# A minibinder against a Pseudonocardia L,D-transpeptidase

The binder covered a patch of strands and loops on an L,D-transpeptidase family protein from Pseudonocardia. A tryptophan, a histidine and a phenylalanine gave this surface an aromatic middle, bordered by glycine-rich loops, charged side chains and a valine.

Target sequence, possibly one domain of the protein: MVGPPRAFPLAVLAVAVLGTGNAHAQPAPPTPALIAGTPCATGYKACVSLGDQRAWLTDGAKVVSGPIDVISGGPGQETPSGNFAVEWKNKDHKSGEHKTPEGLPSPMPFAVFFAAGGIAFHEGTMDRPSAGCVRLPRAEAEKYFNILQVGDKVQVIGG

Starting binder, 90 residues: SFIDEQLEKIFAGFPEQAKLKKQMKAYIAYKFIYEAGDEEGMEDFLIELADEMASLSEKKRKKFLKIMAEKFNKGEPPEPDEMLEMVKEV

The predicted pose of the binder on its target:
Amino acid sequence: MVGPPRAFPLAVLAVAVLGTGNAHAQPAPPTPALIAGTPCATGYKACVSLGDQRAWLTDGAKVVSGPIDVISGGPGQETPSGNFAVEWKNKDHKSGEHKTPEGLPSPMPFAVFFAAGGIAFHEGTMDRPSAGCVRLPRAEAEKYFNILQVGDKVQVIGG
Amino acid sequence: SFIDEQLEKIFAGFPEQAKLKKQMKAYIAYKFIYEAGDEEGMEDFLIELADEMASLSEKKRKKFLKIMAEKFNKGEPPEPDEMLEMVKEV
């Protein structure tokens, strides 16, 4: 009648190991070194702070451009935080998913896509939240498009 | 995955185009899955593109991939139907 007792050893051992902590005290993992003046770790060529609504370009070690003001996704459509990389770019992108009030595909000039679901840096209005993208003023969007290359790492720090 | 399998066929013999392969994977998934919600259309597109590539000489395959890499690097990715036209005419 007693079921097989396989669950006990695995779960108990895992918990006990976590709780005792020190046959060989491991140092805490190093806090990632930050690029001075940004909230982002070294190695990230683009840095976004959702809490500050700002972005920077870096060479992976030092700020190259910024901070600049950005507008990110609004409530229910938040820009995802985390670690990403540039996937593809489209200079004259038109969003098939989002439409203008006239029903036309919404322009996304200088689009630099970096996360699943069509999340990109692009030029756009700075006066209201986006549907998830990180909008930039035109001059900055063109700069991001020209400087960022596919594979460049992008970090988005939550707000 | 199906997209990975077809892209391996499309890029067979061209490891130097690994960057383009990654770009095309993300772009094709965006156009068909995210934008259109049409996984069957993505599968049909990939099968057709792989079949067209397989019918080309190595020289023409190299030429097509080079043209695609140039367009993607400029941020001017061709639409999927344009890719099919381009591969048939290379």

All structures and outcomes here were computed, and nothing about binding was measured.

At the start, the binder's helix 2 lay across the patch. Its Lys19 and Gln23 met target Val150, Ala26 met Glu87, Tyr27 met Trp88, and Tyr30 reached Trp88, His93, Phe113 and Gly118. In the following loop, binder Tyr34 and Glu35 touched the target's Gly96, Glu97, Gly117 and Gly118. Further along, binder Gly75 made a backbone hydrogen bond with target Lys91, and Pro77 rested on Trp88 and Asn90.

Each step made its swaps in the best binder so far, called the reference, and was compared with it.

## Helix 2 and the loop after it

In step 1, A26P + I47E ranked better and became the reference. Binder Ala26 had touched only target Glu87, whereas proline also reached Trp88, although binder Tyr34 lost its contact with target Gly118. Proline often strains a helix, but here its ring may have supplied a compact nonpolar surface against the tryptophan. Position 47, in helix 3, made no lasting target contact with either side chain, and its share of the gain was not isolated.

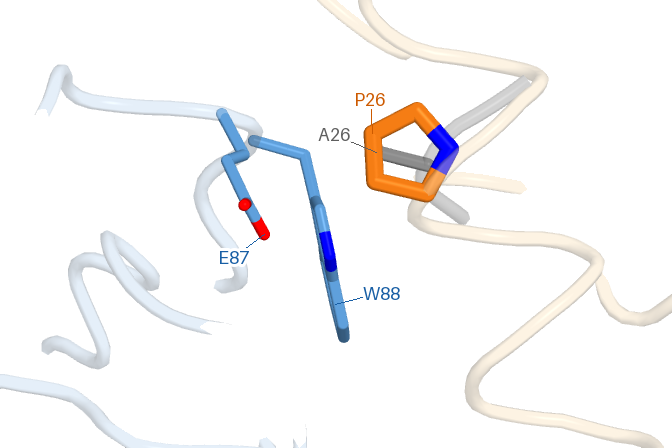
A26P beside target Glu87 and Trp88, with the old side chain in gray, the new one in orange and target residues in blue. The close-ups each come from a single predicted structure, whose polar contacts are dashed; a bond that most other predictions lack is treated as absent in the text.

Step 2, Y27M + Y34S, ranked about level, so the reference stayed. Methionine at binder position 27 leaned on target Trp88 as tyrosine had, suggesting that a nonpolar chain could stand in for the ring. Ser34 only grazed target Gly117, and binder Tyr30 lost its hydrogen bond to His93, with little net cost.

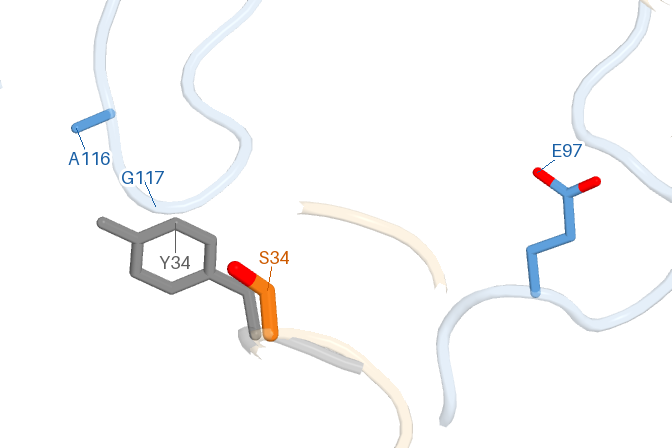
Y34S with target Glu97, Ala116 and Gly117.

A36N + I67K, in step 3, also left the ranking much as it was and was not kept. Neither the binder's loop position 36 nor its helix 4 position 67 engaged the target steadily before or after, which fitted the indifference to more polar side chains.

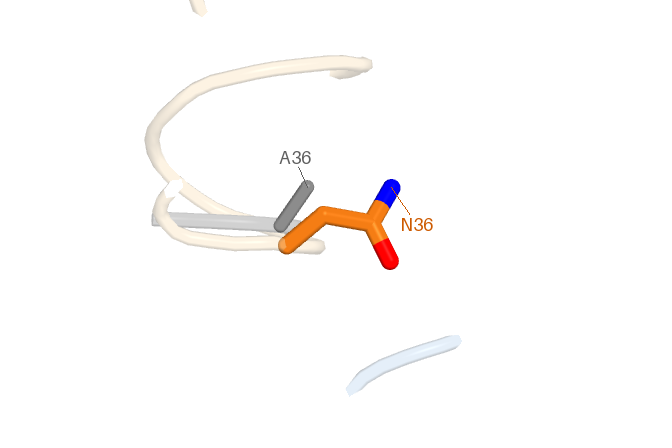
A36N, with no target residue near enough to be drawn.

With Q23M + Y34H in step 4, the modelled interface held steady and the reference was retained. Binder Met23 preserved the contact with target Val150, though Lys19 lost its own. His34 stayed against target Gly117 and formed hydrogen bonds to its backbone and to Glu97. These additional polar contacts brought no net gain for the pair.

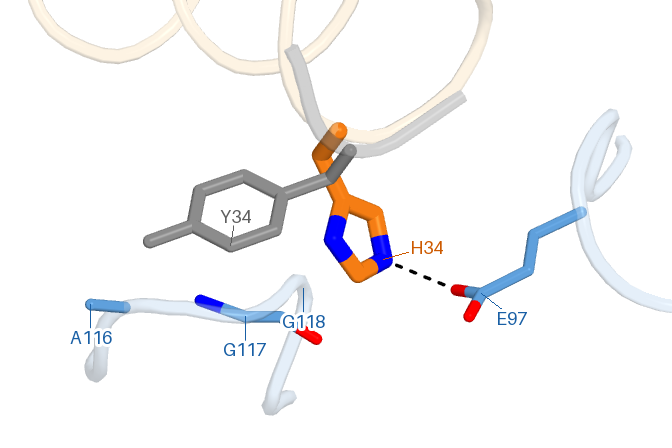
Y34H with target Glu97, Ala116, Gly117 and Gly118.

## The edges at target Gly96 and Glu87

Step 5 introduced E35D + E76P and ranked far worse. Binder Glu35 had hydrogen-bonded to the backbone of target Gly96, while Glu76 had only brushed Lys89. The variant could not be placed reliably on the target and was dropped. Aspartate may have been too short to reach, or proline may have distorted the loop beside binder Gly75.

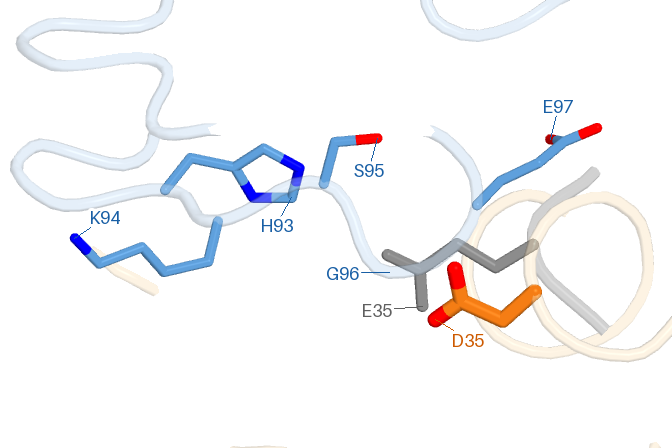
E35D laid onto the earlier design's pose, with target residues His93 through Glu97.

The modelled interface deteriorated sharply in step 6 with K22R + P26A, and both swaps were discarded. Binder Lys22 had made a marginal contact with target Glu87, and arginine made no persistent one. Returning position 26 to alanine kept the Glu87 contact but gave up Trp88. Since binder Glu47 was still present, this supported a role for proline in the earlier gain, although the arginine could also have done harm.

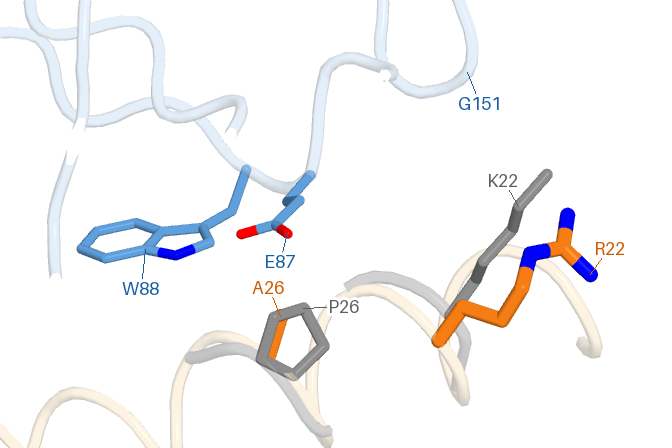
P26A and K22R with target Glu87, Trp88 and Gly151.

Y27F + E35Q made no appreciable difference to the ranking in step 7 and was not carried forward. Binder Phe27 still lay on target Trp88, so the tyrosine hydroxyl appeared dispensable. Gln35 remained against target Gly96 without the backbone hydrogen bond, suggesting that neither that bond nor the negative charge was essential.

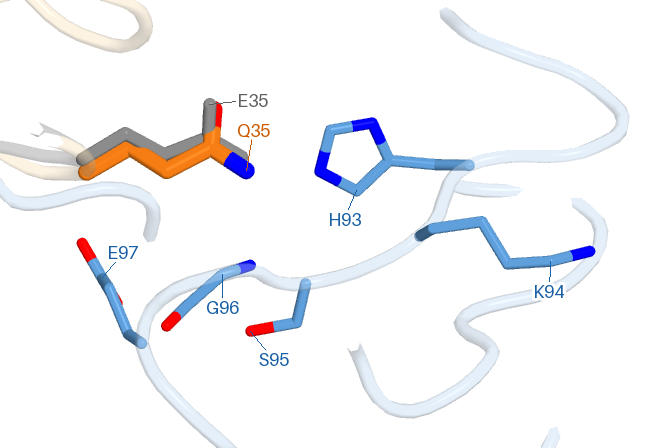
E35Q with target residues His93 through Glu97.

## The aromatic middle and its neighbours

Step 8, Y30E + E39Y, improved the modelled interface and gave a new reference. Binder Glu30 kept the tyrosine's contacts with target Trp88, His93 and Phe113, including the hydrogen bond to His93, but no longer reached Gly118. Binder Tyr34 regained contact with that glycine, and Gln23 now touched Trp88. A carboxylate is a good partner for histidine, and the slimmer side chain may have let its neighbours settle closer. Position 39 in helix 3 had no sustained target contact, though an indirect contribution remained possible.

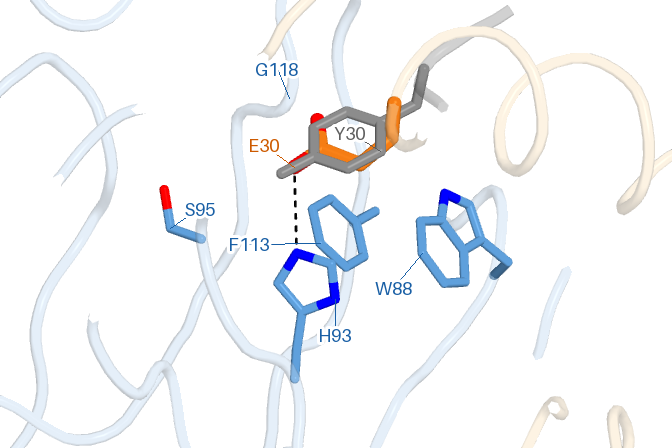
Y30E with target Trp88, His93, Ser95, Phe113 and Gly118.

In step 9, P26Y + Y34Q ranked much worse and was set aside. Binder Tyr26 still touched target Glu87 and Trp88, so merely reaching those residues was not enough. Binder Tyr34 had covered target Ala116, Gly117 and Gly118, but glutamine only skimmed Glu97 and Gly117. That lost cover may have mattered, but serine had been tolerated there in an earlier reference, which also cast suspicion on the removal of proline.

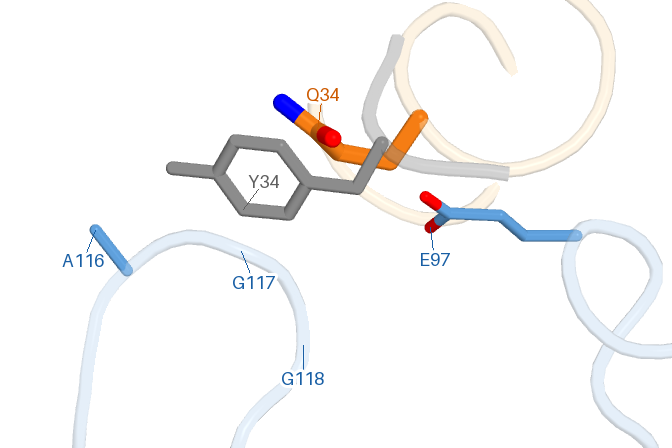
Y34Q with target Glu97, Ala116, Gly117 and Gly118.

E30R + G75A ranked far below the reference in step 10, yielded no dependable binding pose and was rejected. Arginine replaced the binder's hydrogen-bond partner for target His93 with a long, positive side chain that could not accept such a bond. Alanine added a methyl group where binder Gly75 had bonded backbone to backbone with target Lys91. Either could have unsettled the complex.

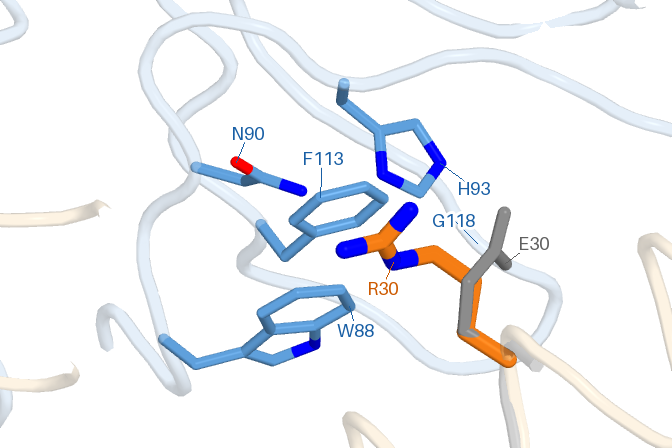
E30R laid onto the earlier design's pose, with target Trp88, Asn90, His93, Phe113 and Gly118.

## Along helix 2 from target Val150 to the glycine loops

Step 11 paired P26V + Y34L, and the modelled interface deteriorated severely. The reference stood, as the variant's placement was too uncertain to read contacts from. Both replacements were nonpolar, but valine may have fitted target Glu87 and Trp88 less well than the proline ring, and leucine lacked tyrosine's flat face for the Ala116 to Gly118 loop.

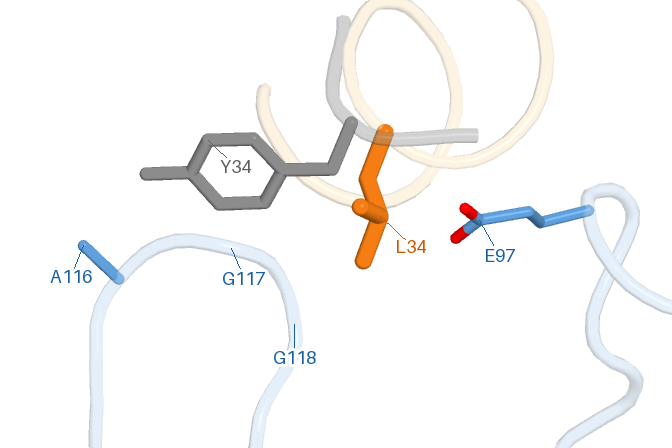
Y34L laid onto the earlier design's pose, with target Glu97, Ala116, Gly117 and Gly118.

Q23I + P26Y, in step 12, ranked far worse and was dropped, again without a trustworthy pose. Binder Gln23 had bridged target Trp88 and Val150. Methionine had been accepted there earlier, so isoleucine's branching near the backbone was a likelier difficulty than its nonpolar character. The loss of binder Pro26 might equally have accounted for the whole decline.

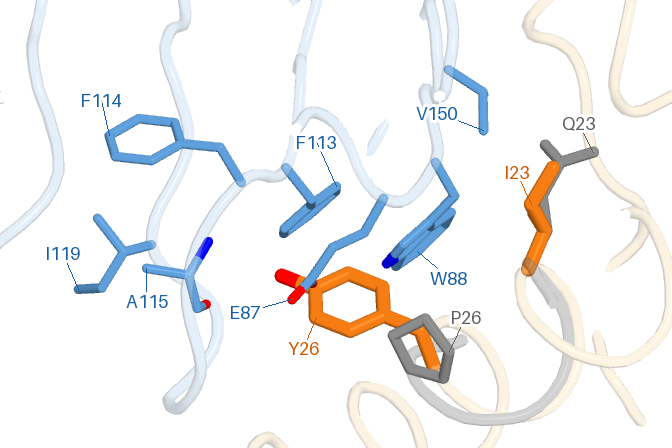
P26Y and Q23I laid onto the earlier design's pose, with target residues including Glu87, Trp88, Phe113 and Val150.

A large fall in rank followed Q23V + E35L in step 13, leaving the reference unchanged. In that reference, binder Glu35 touched target Ser95 and Gly96 and hydrogen-bonded to His93 and the Gly96 backbone. Leucine could offer neither bond, and valine was probably too short to span Trp88 and Val150 as binder Gln23 had. With no convincing pose for the variant, both explanations remained tentative.

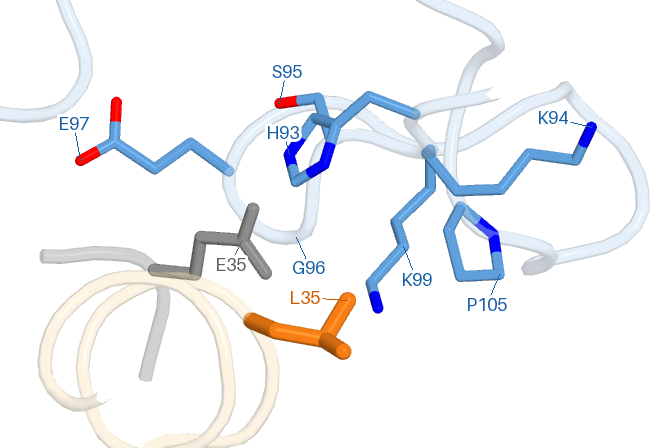
E35L with nearby target residues, including His93, Ser95, Gly96 and Glu97.

## The strand from target Trp88 to Lys91

In step 14, K31H + M83I ranked better and was adopted as the reference. Binder Lys31 had only glanced off target Trp88, Asn90 and His93, whereas histidine settled against Trp88. A compact ring plausibly suited the tryptophan better than a flexible, charged chain. Position 83 in helix 5 stayed out of regular contact with the target, but might have helped through the binder's own packing.

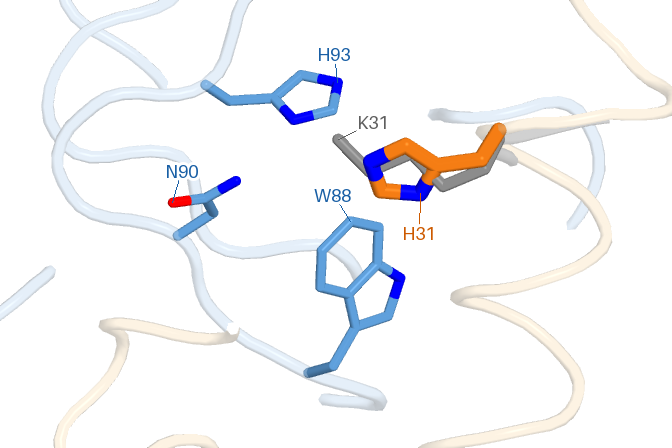
K31H with target Trp88, Asn90 and His93.

The modelled interface deteriorated greatly with H31Y + G75A in step 15, which gave no reliable pose and was not kept. Tyrosine may have been too bulky where binder His31 had met target Trp88. This was also the second large loss involving G75A, consistent with a need for glycine's small size or backbone freedom beside target Lys91, although that swap was never tested alone.

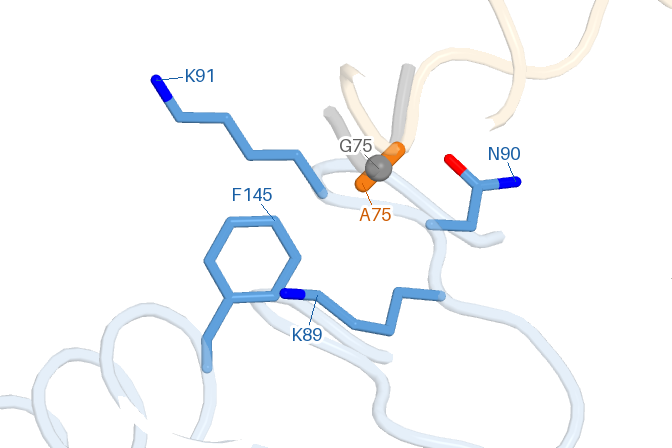
G75A with target Lys89, Asn90, Lys91 and Phe145.

## The resulting interface

The best design was the reference from step 14, carrying A26P + Y30E + K31H + E39Y + I47E + M83I. It ranked far better than the start, and its interface was predicted with confidence.

Final binder: SFIDEQLEKIFAGFPEQAKLKKQMKPYIAEHFIYEAGDYEGMEDFLEELADEMASLSEKKRKKFLKIMAEKFNKGEPPEPDEILEMVKEV

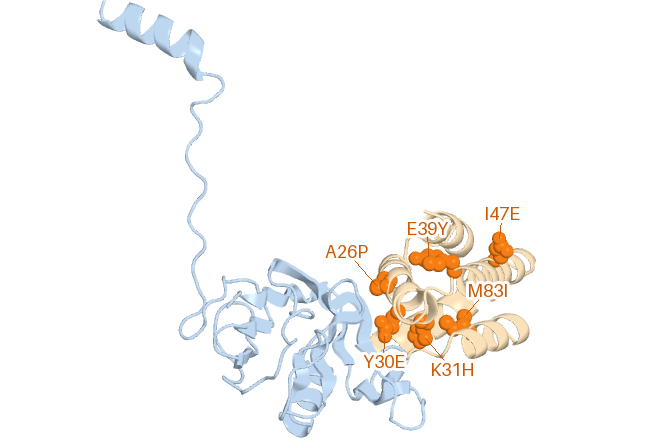
The whole final complex, with the target in pale blue, the binder in pale orange and side chains that differ from the start as orange spheres.

The predictions favored a binder that surrounded target Trp88, using positions 23, 26, 27, 30, 31 and 77. They favored proline at 26, since every pair that replaced it ranked far worse, along with glutamate at 30 facing target His93 and histidine at 31. Position 27 accepted tyrosine, phenylalanine or methionine. At 23, a long, unbranched glutamine or methionine suited target Val150, which binder Lys19 also touched.

At the edges, the predictions favored glutamate or glutamine at binder position 35 beside target Gly96, and retaining Gly75 against the Lys91 backbone; Pro77 was never varied. Tyr34 covered the target's Ala116 to Gly118 loop, though serine and histidine were tolerated in an earlier reference.

Besides replacing Pro26, the binder swaps to avoid were isoleucine or valine at 23, arginine at 22 or 30, tyrosine at 31, glutamine or leucine at 34, aspartate or leucine at 35, alanine at 75 and proline at 76. Each came with a second swap, so these cautions rested on the predicted behaviour of pairs.